The target was the bacterial sulfur reduction protein DsrE, or possibly one domain of it: MVKVQEPVKESFVILCASGFDHVARAKSALMFAALAAAAEYHTVVYCIQQGVDIMVRGAIQEYEKEHPSKPSLSQRLKEALDEGVEILCCSQTMENKGLTEEDLIEGARVSGAMTLIDITVDAKGVLCF

The starting design was a 70-residue minibinder: QSRAERIERFIKSNPEQAEALELFVKMLELLKESGSGKTPIFIVFADDDDDDDNEFIFRFLKQLLKALMS

Co-folded model of the target and the binder:
Amino acid sequence: MVKVQEPVKESFVILCASGFDHVARAKSALMFAALAAAAEYHTVVYCIQQGVDIMVRGAIQEYEKEHPSKPSLSQRLKEALDEGVEILCCSQTMENKGLTEEDLIEGARVSGAMTLIDITVDAKGVLCF
Amino acid sequence: QSRAERIERFIKSNPEQAEALELFVKMLELLKESGSGKTPIFIVFADDDDDDDNEFIFRFLKQLLKALMS
């Protein structure tokens, strides 16, 4: 008996290690994530290292007081969230920085390293920034 | 709102990056056609390029598209 295989919504992963140390890369990560989500991929931005810093509540706003730019990092983040991008922050990075989930923006969650492995194994593509 | 309309709206909102975004869309279409779960494409943007980060991404995406189309 032949079964029709149901379409599975593909996933796309953006691993983001860059933050205020490489703002142009962080912007690009969010831009491509937003477009992947607009293309109807289940899209995850997984933040490690400095990438976690940009997901701390208020941090982008503080940075932009001294570093105006267009398009701004806050604009890129808003675009990604508006398209339905899921944002995950590495729990070990959070612990090393003394952060808790309450410190993160709405729309970001804490996630462990096994989640990253699981999502990259199943993804159609992975981009690292 | 259709997928095509969401994509078109996003690209129109970002005219300075439109060429790179259009290449990325083509890559996403080719990935959809490649079958489920077997060949993830792993691209690392780790270099600190002071000239133009979009130029590096654009050049890398063009090479990836060539590989996927061959």

The site centred on a hydrophobic patch formed by target Phe12, Met31, Phe32, Leu35 and Leu127. Around it lay charged target residues, including Arg25, Glu40 and Glu83, and a strand edge at Val126 and Cys128. The binder's three helices covered the patch, and its short strand paired with that edge. Nothing was measured in the laboratory; all structures and binding changes were model predictions. Each step mutated the best design so far, called the reference.

The first step put valine in place of Phe10, valine in place of Ile41 and aspartate in place of Phe45. Computed binding went up, and this became the reference. In helix 1, the smaller Val10 kept target Ala34 and Leu35 but left Met31, which binder Asn14 picked up. Val41 lay against target Val126, while loop residue 45 traded target Cys128 and Phe129 for a backbone hydrogen bond to Arg25. No single mutation could be credited.

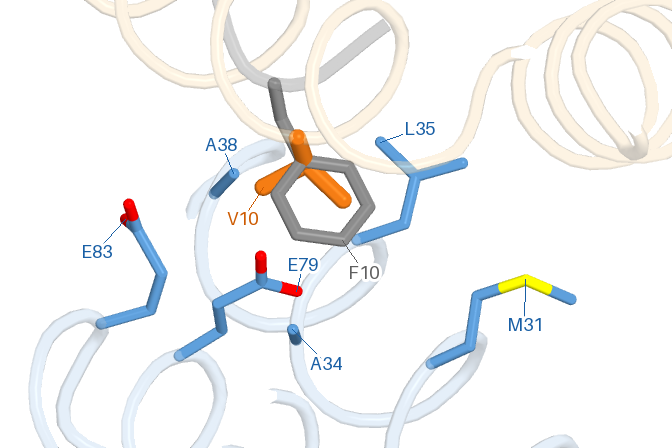
Valine in place of Phe10 near target Met31, Ala34 and Leu35, with the old side chain gray, the new one orange and target residues blue. These views use one predicted model apiece and draw its polar contacts as dashes; the text goes by what most predictions agree on, which may be fewer bonds.

Next came tyrosine in place of Ser13, asparagine in place of Leu31 and leucine in place of Ser34. Computed binding fell, and the reference stood. The model could not place this variant reliably. Ser13 had hydrogen-bonded to target Glu79, and Leu31 had rested on target Phe12 and Lys124, packing that a polar asparagine might not sustain.

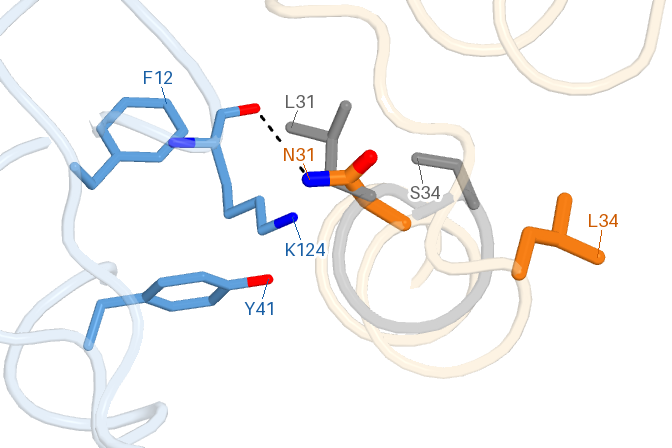
Asparagine in place of Leu31 and leucine in place of Ser34, near target Phe12, Tyr41 and Lys124.

With threonine in place of Ile7, valine in place of Leu21 and histidine in place of Leu28, computed binding dropped sharply, and the variant was discarded. No dependable complex emerged. The original helix residues had together covered target Phe12, Met31, Phe32 and Leu35, so smaller or more polar replacements probably weakened the hydrophobic centre.

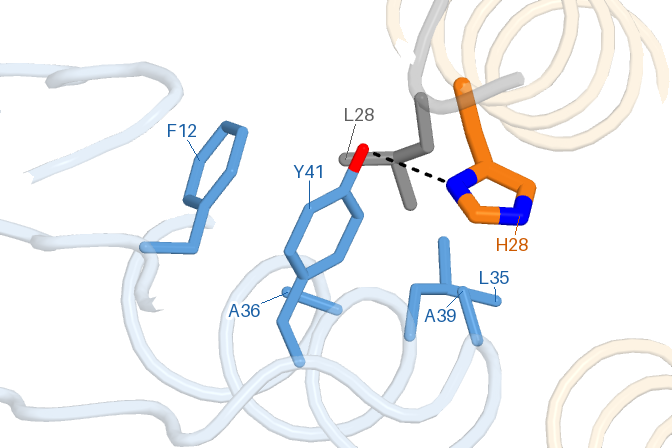
Histidine in place of Leu28, near target Phe12, Ala36 and Tyr41.

Tyrosine in place of Arg6, glutamate in place of Phe24 and glutamine in place of Asp52 sent computed binding far down and were not kept. The binding geometry was uncertain. Arg6 had formed a salt bridge with target Glu83, and Phe24 had sat among target Phe12, Phe32, Leu35 and Leu127, where burying a charge would likely be costly. Asp52 had made no lasting contact.

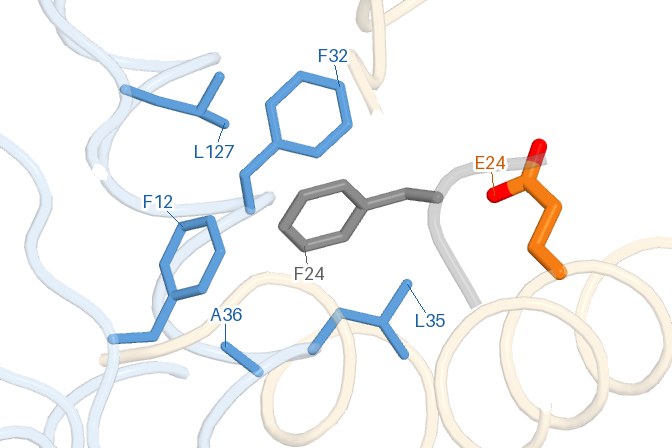
Glutamate in place of Phe24, overlaid on the earlier pose, with target Phe12, Phe32 and Leu127.

The fifth step brought asparagine in place of Gln17, alanine in place of Val25 and phenylalanine in place of Leu61. Computed binding rose, and all three were carried forward. Asn17 kept target Met31 but lost a hydrogen bond to Arg76, and Ala25 only grazed target Leu35. In helix 3, Phe61 offered target Phe32 an aromatic partner, which may have outweighed those losses.

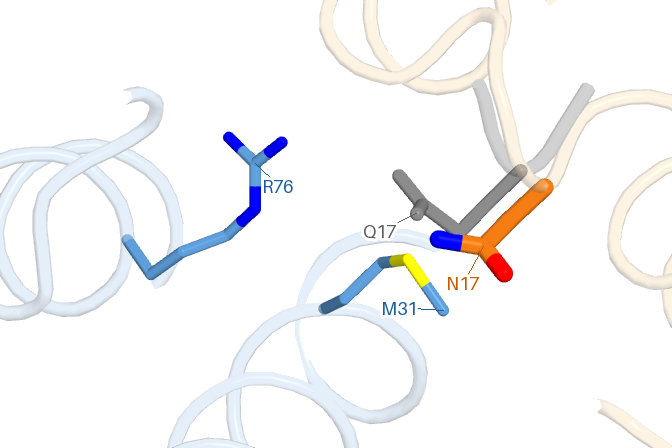
Asparagine in place of Gln17, near target Met31 and Arg76.

Leucine in place of Ala20, alanine in place of Lys32 and glutamine in place of Phe56 raised computed binding, giving a new reference. In helix 2, Leu20 settled against target Phe32, which alanine had scarcely reached, plausibly burying more of the ring. Ala32 gave up target Glu40 but kept a backbone hydrogen bond to Tyr41. Position 56 stayed off the interface.

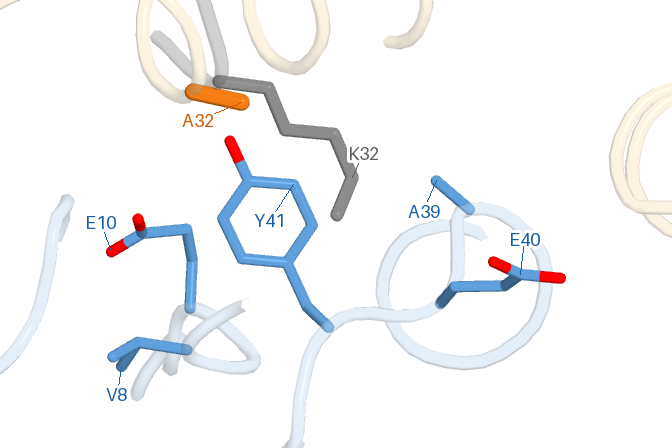
Alanine in place of Lys32, near target Glu40 and Tyr41.

With lysine in place of Arg3, methionine in place of Leu28 and asparagine in place of Asp53, computed binding went down, so the reference stayed. Salt bridges to target Glu40 and Arg25 disappeared, and Met28 shifted from target Phe12 toward Leu35 and Ala39. Either the lost charge pairs or the altered packing could have been responsible.

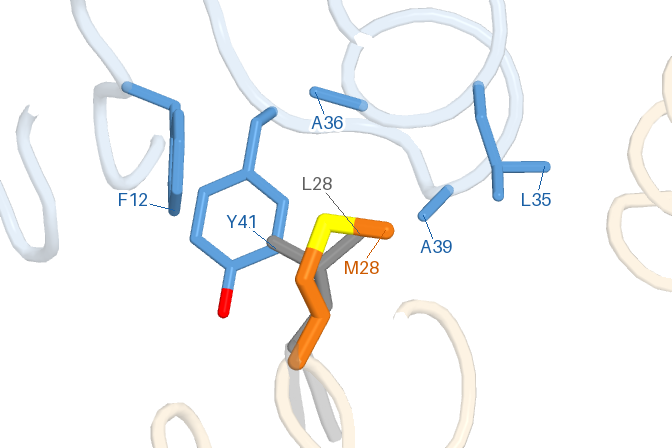
Methionine in place of Leu28, near target Phe12, Leu35 and Tyr41.

Leucine in place of Val41 left computed binding about level and was not adopted. Both side chains lay against target Val126, suggesting that this strand position accepted aliphatic residues of either size.

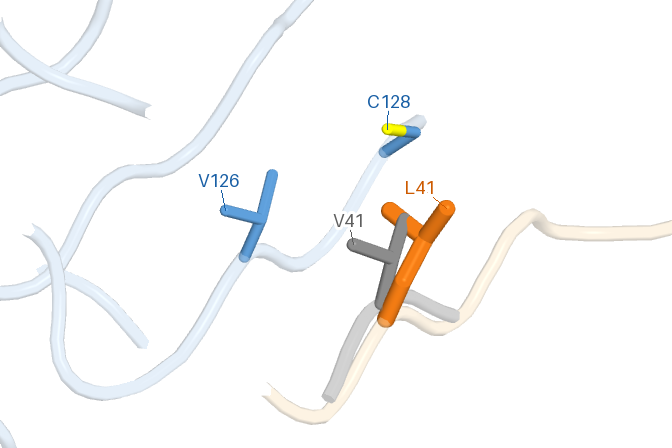
Leucine in place of Val41, near target Val126 and Cys128.

The ninth step tried glutamate in place of Lys12 and glutamine in place of Phe60. Computed binding hardly moved, and the reference remained. Position 12 had no stable partner in either form, and Phe60 had only brushed target Leu127, so there was apparently little to lose.

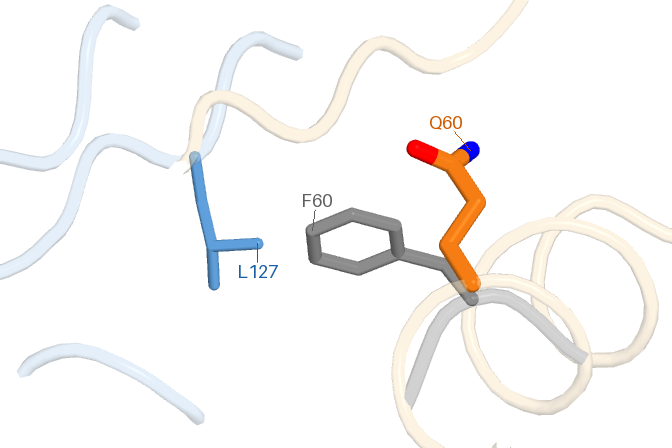
Glutamine in place of Phe60, near target Leu127.

Leucine in place of Arg9, phenylalanine in place of Leu20 and proline in place of Asp45 drove computed binding steeply down and were rejected. Leu9 could not keep the salt bridge to target Glu83, and Phe20, though larger than leucine, made little contact with target Phe32. Pro45 formed a backbone hydrogen bond to target Arg25 but may have constrained its loop. These effects could not be separated.

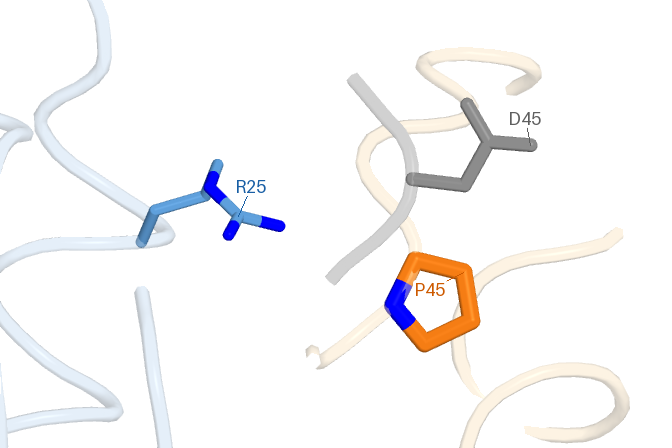
Proline in place of Asp45, near target Arg25.

With alanine in place of Val44 and lysine in place of Asp47, computed binding went up, and both loop mutations were retained. Ala44 kept the same contacts with target Arg25, Cys128 and Phe129, and position 47 had no consistent partner before or after. The contacts did not explain the gain.

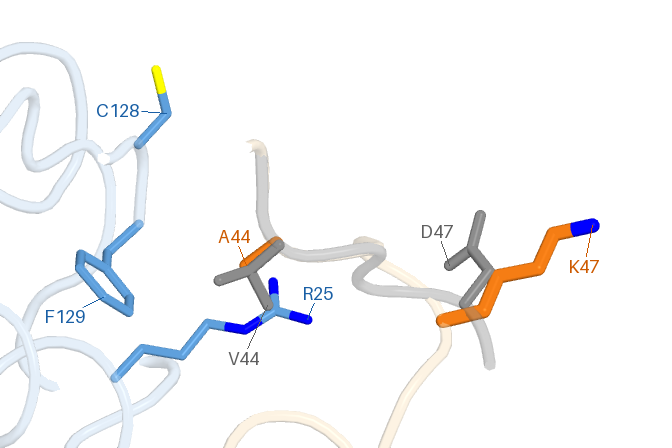
Alanine in place of Val44 and lysine in place of Asp47, near target Arg25, Cys128 and Phe129.

Methionine in place of Asn54 lifted computed binding and joined the reference. Both versions of this helix 3 residue merely skimmed target Ser28. Elsewhere, binder Pro40 gained contact with target Lys124, so the benefit may have been indirect.

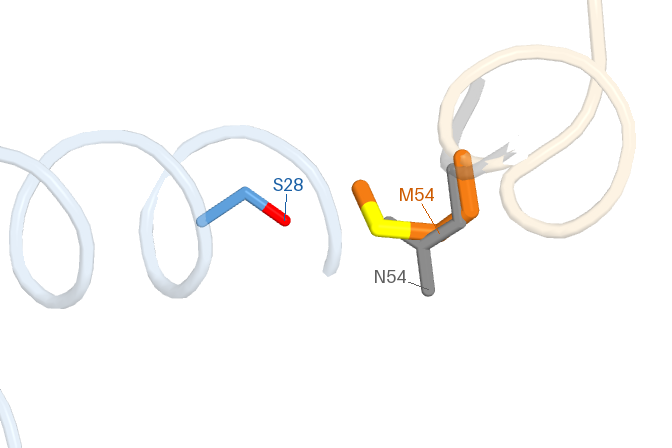
Methionine in place of Asn54, near target Ser28.

The next step combined methionine in place of Leu31 with threonine in place of Val41. Computed binding declined, and neither was kept. The new methionine reached target Phe12, but binder Met27 lost it. Thr41 no longer rested on target Val126, perhaps because its hydroxyl suited that nonpolar neighbour poorly.

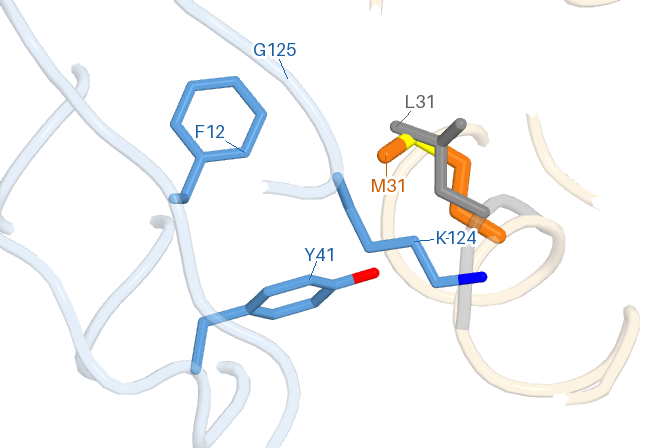
Methionine in place of Leu31, near target Phe12 and Lys124.

Arginine in place of Ser13 made no appreciable difference to computed binding, and serine stayed. At the end of helix 1, arginine leaned on target Glu79, which serine had touched only lightly, but the opposite charges formed no salt bridge.

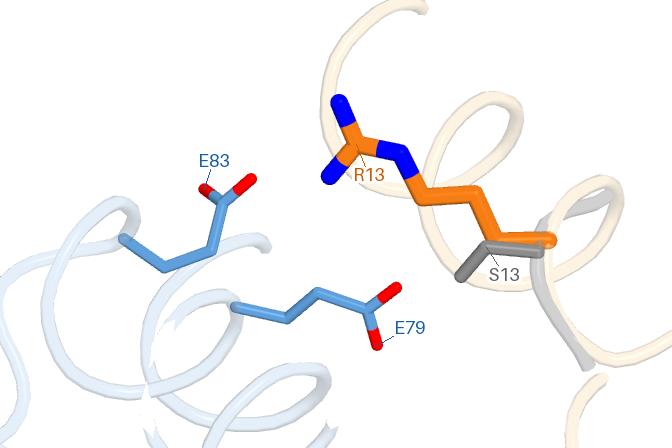
Arginine in place of Ser13, near target Glu79 and Glu83.

With tyrosine in place of Asn17, computed binding held roughly steady, leaving the reference unchanged. Either loop residue lay against target Met31, and the ring found no additional partner. Binder Leu31 and Pro40 lost their packing against target Lys124 at no evident net cost.

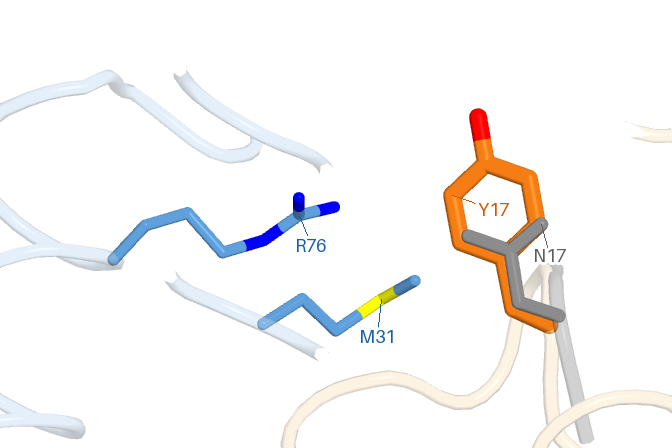
Tyrosine in place of Asn17, near target Met31 and Arg76.

Alanine in place of Arg3, proline in place of Thr39 and valine in place of Ile43 lowered computed binding and were set aside. As with lysine earlier, position 3 lost its salt bridge to target Glu40. Pro39, lacking a donor group, gave up the hydrogen bond to the backbone of target Ala123. Val43 still met target Cys128, making the polar losses the likelier causes.

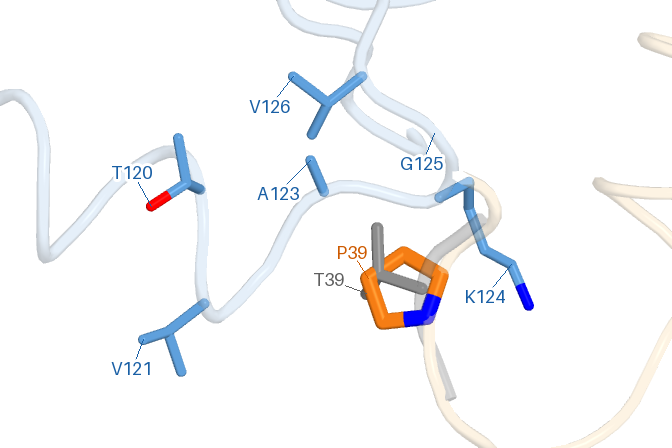
Proline in place of Thr39, near target Ala123, Lys124 and Gly125.

Another step introduced alanine in place of Arg6, isoleucine in place of Leu21 and tyrosine in place of Thr39. Computed binding plunged, and the reference stood. The model found no trustworthy arrangement. The mutations removed side chains that had bonded to target Glu83 and Ala123, and isoleucine's different branching may have fitted target Met31, Phe32 and Leu35 less well.

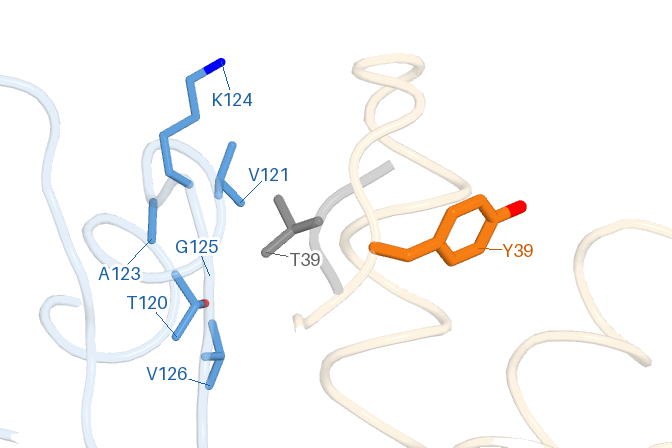
Tyrosine in place of Thr39, near target Ala123, Lys124 and Gly125.

With serine in place of Ala46 and glycine in place of Asp48, computed binding went up, and both were kept. Ser46 took over from binder Asp45 a backbone hydrogen bond to target Arg25, while Gly48 shed faint contacts with target His22 and Arg25. A more flexible loop may have settled more easily, though the contacts alone gave no clear reason.

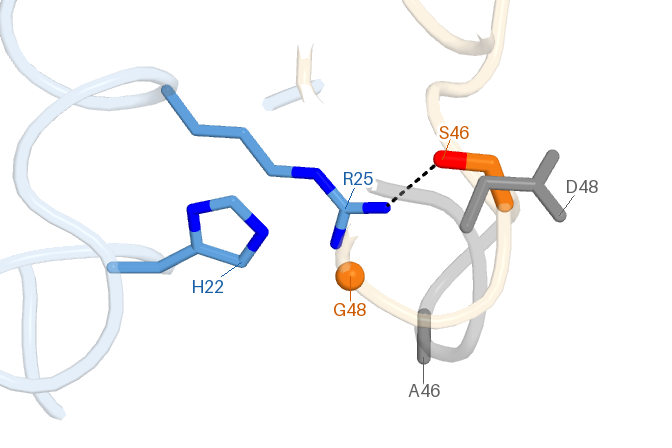
Serine in place of Ala46 and glycine in place of Asp48, near target His22 and Arg25, with the old binder overlaid on the new pose.

That design was the best overall, with a confidently modelled interface and computed binding far above the start: QSRAERIERVIKSNPENAELLELFAKMLELLAESGSGKTPVFIADSKGDDDDDMEQIFRFFKQLLKALMS

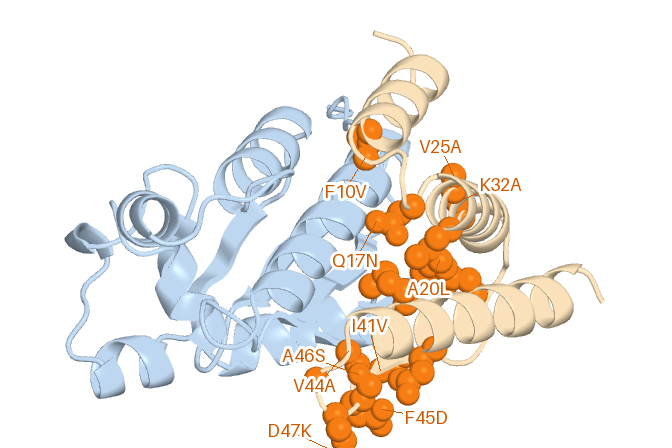
The final complex, with the target pale blue, the binder pale orange and side chains that differ from the start as orange spheres.

The predictions favored a binder that covered target Phe12, Met31, Phe32, Leu35 and Leu127 with hydrophobic side chains: Ile7, leucines at 20, 21 and 28, and phenylalanines at 24 and 61. At the rim they favored complementary charges, with binder Arg3 facing target Glu40, binder Arg6 and Arg9 facing target Glu83, and binder Asp53 facing target Arg25. Along the strand edge they favored backbone pairing from binder residues 40, 42 and 44, a small hydrogen-bond donor at 39 and an aliphatic residue at 41, with Leu31 resting on target Lys124. Binder positions 12, 13, 17 and 60 tolerated some change.

The changes to avoid, by these predictions, were polar or charged residues in the hydrophobic centre, reshaping of its leucines, and loss of the rim salt bridges or the Thr39 hydrogen bond. Each appeared only alongside other mutations, so its individual cost remained an inference.